The target is a POTRA domain-containing protein from Comamonadaceae.

Target sequence: MPKSCPEKKKYRVLLKRAALAIALIVGGWYFVTPTYDRSHYSPRRVYRLDYYEASWLQRLTHMDMRYPHVIRLYRVEPRTLLGTSDVVDLWINGQLYWYLNPPMNKVRVGRDVVFENIPPECADCPPLTDAEIMP

Starting nanobody, numbered sequentially along the chain: QVQLVESGGGLVQAGDSLRLSCAASGLTFSIDAMGWFRQAPGREREFVASINYLGNALYGTDSVKGRFAISRDNAKNTMYLQMNSLKPEDTAVYYCAAVSSDDGYFMYKYWGQGTQVTVSS

All structures and binding effects here are computed rather than measured, so they may be mistaken.

## Round 1: F106→T

The binder's F106, in the CDR3 loop, rests against the target's Y67, L90 and W91. What does F106→T do?

The mutation is predicted to be deleterious, and the starting design remains the running best. The variant has no reliable modelled placement, but a small, polar threonine probably cannot cover this hydrophobic patch as a phenyl ring does.

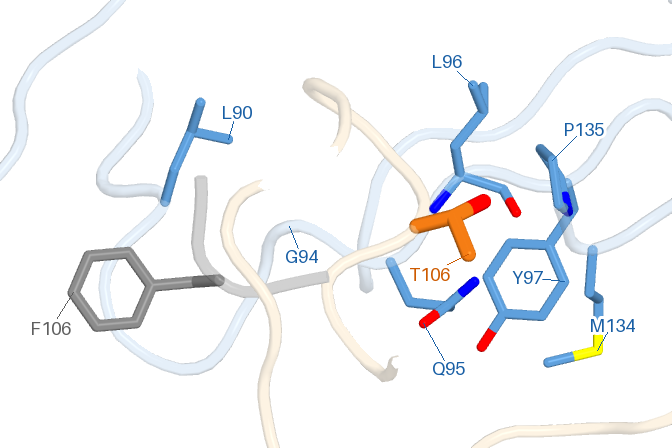
F106→T overlaid on the earlier pose, with the old side chain gray, the new one orange and target residues, including L90, Q95 and Y97, blue. These views use one predicted model apiece and draw its polar contacts as dashes; the discussion ignores those that don't recur across predictions.

## Round 2: Y59→D, D103→L, G104→W

In the binder's CDR2, Y59 hydrogen-bonds through its backbone to target R111, while D103 and G104 in CDR3 only graze target R38. How do Y59→D, D103→L and G104→W fare together?

They are predicted to be neutral and are not kept. D59 retains the backbone bond, L103 makes no lasting contact, and W104 lies against R38. Either that packing adds little or the other changes offset it.

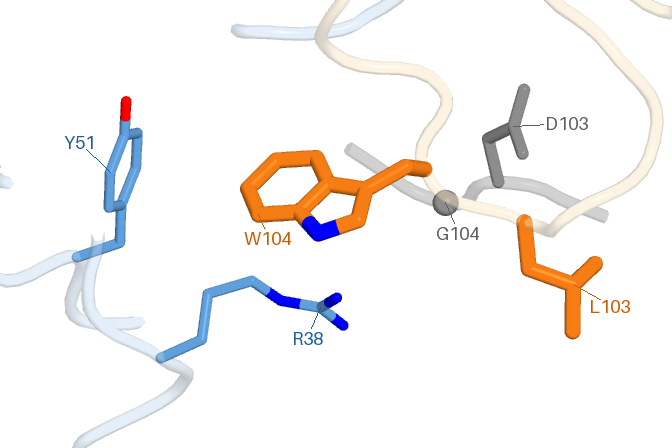
G104→W and D103→L, with target R38 and Y51.

## Round 3: Y105→F, M107→R

The binder's Y105 leans on target R38, and its CDR3 neighbour M107 on target H40 and L96. What comes of Y105→F with M107→R?

The pair is predicted to be deleterious, so the starting design stays. No dependable pose emerges. Putting a charge where methionine met a leucine could be costly, though the lost tyrosine hydroxyl may also matter.

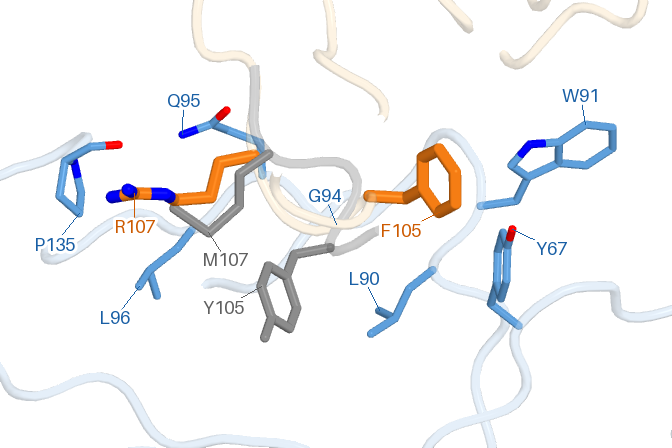
Y105→F and M107→R overlaid on the earlier pose, near target Y67, W91, Q95 and L96.

## Round 4: Y59→K, G104→D

Binder Y59 still holds target R111 by a backbone bond, and G104 sits at the edge of target R38. What about Y59→K and G104→D?

This combination is predicted to be strongly beneficial and becomes the running best. K59 keeps the backbone bond, and D104 forms a salt bridge with R38. Elsewhere, binder R45 gains packing against target Y97, binder W111 meets target Q95, and binder Y108 hydrogen-bonds to the backbone of target I92. The new charge pair is the likeliest explanation, although neither mutation is tested alone.

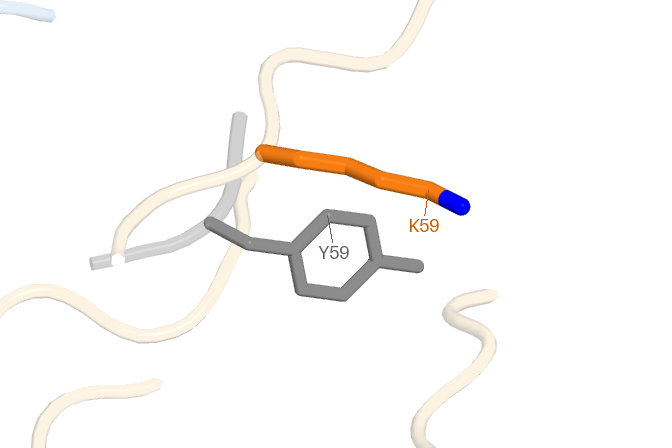
Y59→K, with no target residue near enough to draw.

## Round 5: F106→L

In the running best, binder F106 nestles among target R38, Y51, Y67, H69 and L90, and pairs its backbone with those of G94 and Q95. How does F106→L compare?

Leucine is predicted to be deleterious, and F106 stays. The backbone bonds survive, but contact with Y67 and H69 disappears. Hydrophobicity alone seems insufficient in a pocket that suits the reach and flat shape of a phenyl ring.

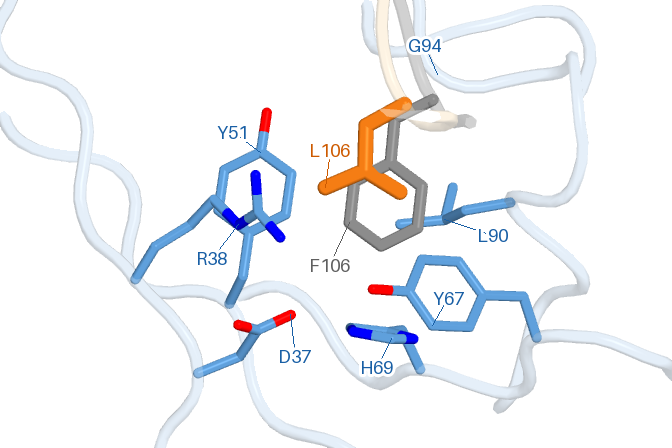
F106→L among target R38, Y51, Y67, H69 and L90.

## Round 6: K59→R, Y105→D

Binder K59 bonds through its backbone to target R111. Binder Y105 now lies against target Y67 and W91 and shares a backbone hydrogen bond with I92. What follows from K59→R and Y105→D?

The predicted effect is strongly deleterious, and both are dropped. The binder cannot be placed with confidence. Since lysine to arginine preserves charge, suspicion falls more on aspartate, which is costly to strip of water beside aromatic rings.

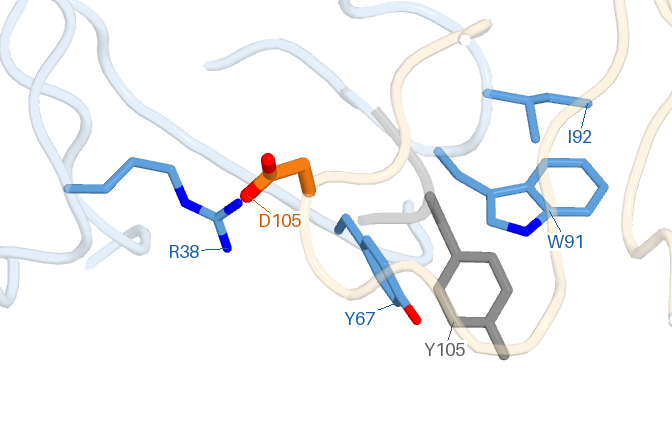
Y105→D overlaid on the earlier pose, with target R38, Y67, W91 and I92.

## Round 7: S50→G, F106→L, Y108→H

The binder's S50, in CDR2, brushes target I92, and F106 fills its pocket. Binder Y108 hydrogen-bonds to the I92 backbone and, through its own backbone, to target Q95. Where do S50→G, F106→L and Y108→H lead?

Together they are predicted to be strongly deleterious, leaving the running best unchanged. There is no trustworthy pose to inspect. F106→L is already unfavorable alone, and the larger drop suggests that one or both of the others add to the cost.

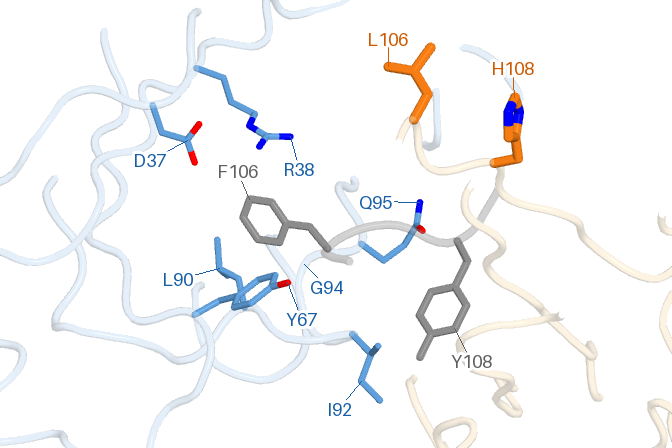
F106→L and Y108→H overlaid on the earlier pose, near target Y67, L90, I92 and Q95.

## Round 8: Y105→P

Binder Y105 touches target Y67 and W91, with its backbone bonded to I92. What happens with Y105→P?

Proline is predicted to be beneficial and joins the running best. It keeps the Y67 contact and the I92 bond but leaves W91. Binder F106 swaps its backbone bond with target Q95 for one with N93, binder L58 loses contact with N93, and Y108 loses its hydrogen bond to I92. These contacts do not explain the gain, but proline's rigid ring may hold CDR3 in a shape that fits the target.

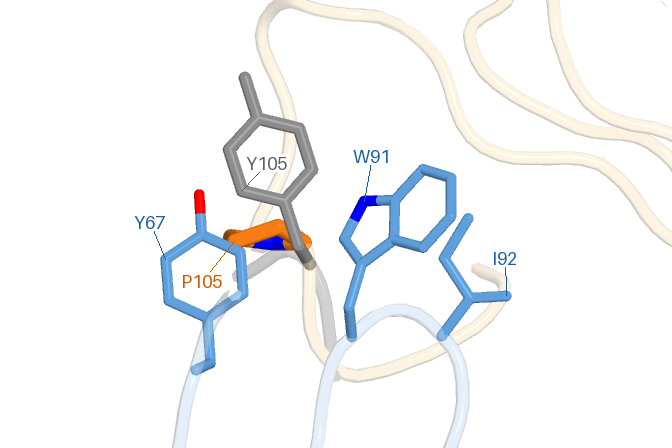
Y105→P beside target Y67, W91 and I92.

## Round 9: D104→E, F106→Y, Y108→L

Binder D104 pairs with target R38, and F106 contacts target R38, Y67, H69 and L90. Binder Y108 rests on target I92 and bonds through its backbone to Q95. What is the effect of D104→E, F106→Y and Y108→L?

The trio is predicted to be strongly deleterious and is discarded. E104 keeps the salt bridge. Y106 gains a hydrogen bond to target D37 but loses Y67 and H69, and its backbone bond to N93 shifts to Q95. L108 no longer covers I92, and binder M107 loses its packing against Q95. The lost packing plausibly outweighs the new polar bond.

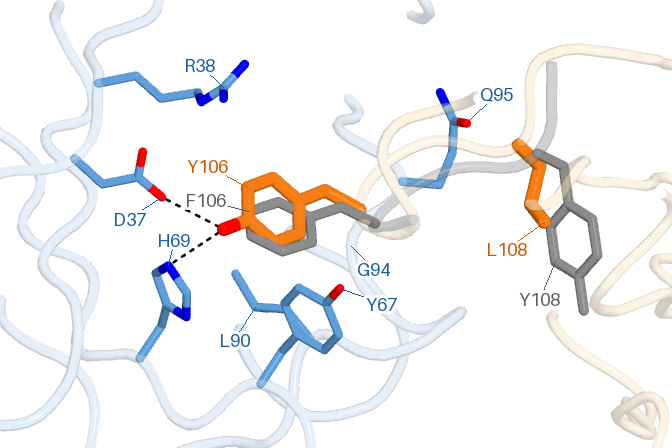
F106→Y and Y108→L, with target D37, R38, Y67, H69 and Q95.

## Round 10: L58→W, F106→H

Binder L58, in CDR2, just reaches target R111, while F106 occupies the same pocket as before. How does the design respond to L58→W and F106→H?

These mutations are predicted to be strongly deleterious, and neither is kept. W58 only skims target I92 and R111. H106 holds on to L90 but loses R38, Y67 and H69, and M107 again slips off Q95. Histidine is probably too small and polar here, though W58 may share the blame.

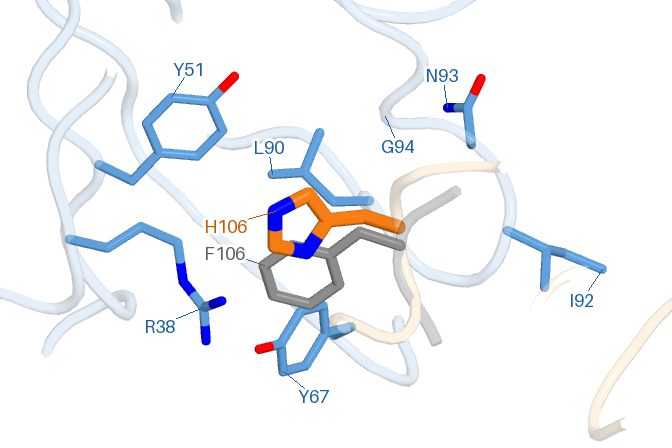
F106→H, with target R38, Y67, L90 and N93.

## Round 11: Y53→S, M107→F, Y108→F

The binder's Y53, in CDR2, has no stable target contact. M107 lies against target Q95, and Y108 rests on target I92 while bonding to Q95 through its backbone. What do Y53→S, M107→F and Y108→F bring?

The set is predicted to be beneficial, and all three carry forward. Both phenylalanines keep their predecessors' contacts, while binder W111 loses touch with target M134. The contacts offer no clear reason for the gain, and no single mutation can be credited. The hydroxyl at 108 at least appears dispensable.

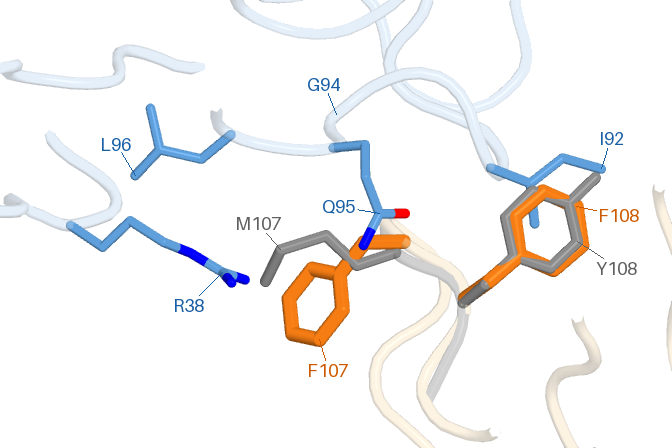
M107→F and Y108→F near target I92, Q95 and L96.

## Round 12: N52→D

Binder N52, in CDR2, now has no regular partner on the target. Does N52→D make a difference?

It is predicted to be neutral, so N52 stays. The aspartate makes only glancing contact with target R66, presumably too little for their opposite charges to help.

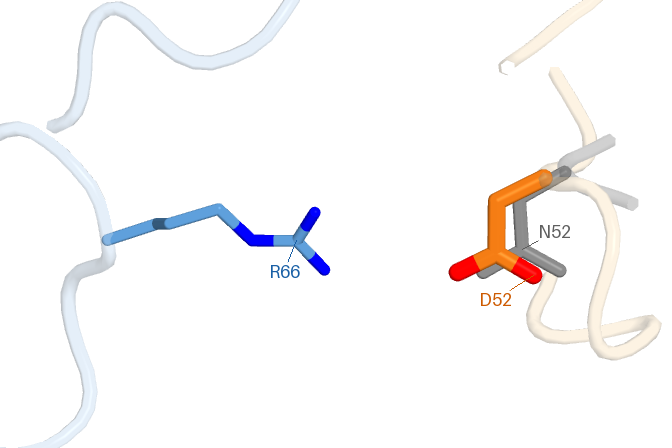
N52→D with target R66.

## Round 13: L54→I

Binder L54, also in CDR2, lacks any sustained target contact. What does L54→I change?

The swap is predicted to be neutral and is not adopted. Isoleucine stays clear of the target too, which likely explains the result.

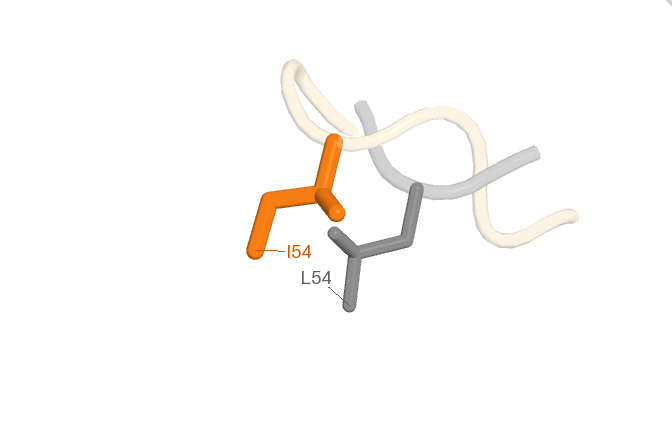
L54→I, with no target residue close enough to show.

## Round 14: D104→K

Binder D104 forms a salt bridge with target R38. How does D104→K play out?

Reversing the charge is predicted to be strongly deleterious, and D104 is retained. Lysine puts a positive charge close to R38, probably turning attraction into repulsion. As a lone mutation, this is the clearest evidence that charge matters at 104.

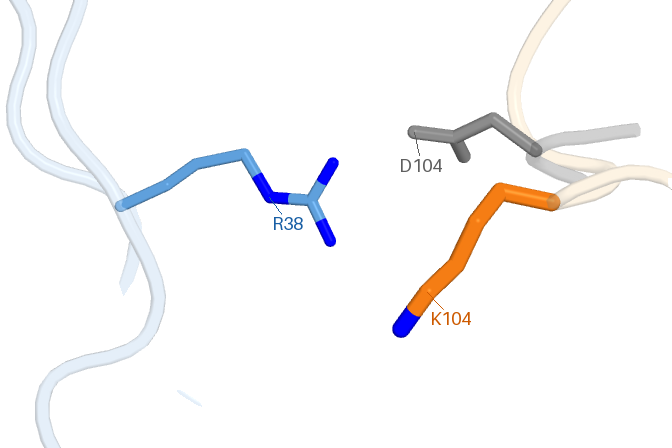
D104→K beside target R38.

## Round 15: N52→D, L54→I, A57→T

None of the binder's CDR2 residues N52, L54 and A57 engages the target consistently. What if N52→D, L54→I and A57→T come together?

The result is predicted to be neutral, and the running best stands. D52 now touches target W91, apparently to little effect, while I54 and T57 find no steady partner.

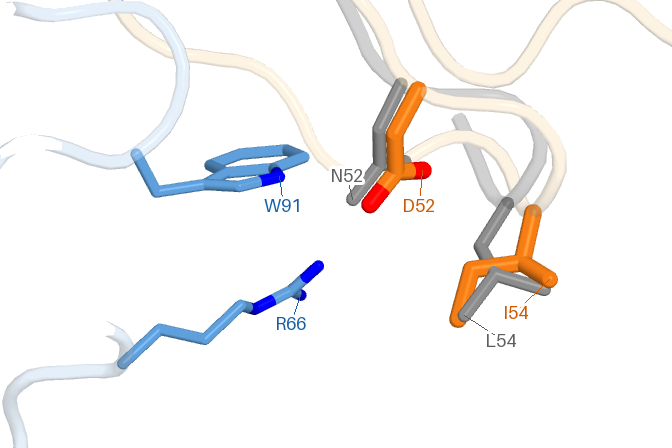
N52→D and L54→I, with target R66 and W91.

## What the predictions favor

The best design overall comes from round 11 and carries Y53→S, Y59→K, G104→D, Y105→P, M107→F and Y108→F. Relative to the start, these mutations together are predicted to be strongly beneficial, and the interface is modelled with confidence.

Final sequence: QVQLVESGGGLVQAGDSLRLSCAASGLTFSIDAMGWFRQAPGREREFVASINSLGNALKGTDSVKGRFAISRDNAKNTMYLQMNSLKPEDTAVYYCAAVSSDDDPFFFKYWGQGTQVTVSS

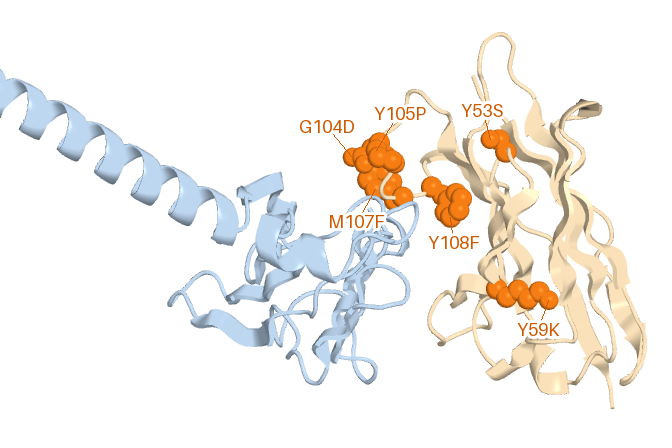
The final complex, with the target pale blue, the binder pale orange and side chains that differ from the start as orange spheres.

The predictions favor a binder whose CDR3 backbone hydrogen-bonds along the target loop from I92 to Q95. Position 104 calls for an acidic side chain facing target R38, and 105 favors proline beside target Y67. At 106, phenylalanine fits best among target R38, Y67, H69 and L90. Phenylalanines also suit 107 and 108, against target Q95 and I92, though they are only tested as part of a group.

The binder's framework supports this loop through contacts that no mutation tests. E44 forms salt bridges with target K106 and R108, R45 lies against target Y97 and M134, F47 meets target R111, and W111 meets target Q95. The changes tried at binder 52, 54 and 57 make little predicted difference.

The clearest things to avoid are a positive charge at 104 and replacing F106, since every variant with threonine, leucine, histidine or tyrosine there fares worse. Aspartate at 105, arginine at 107 and histidine or leucine at 108 also look unfavorable, although each appears only alongside other mutations.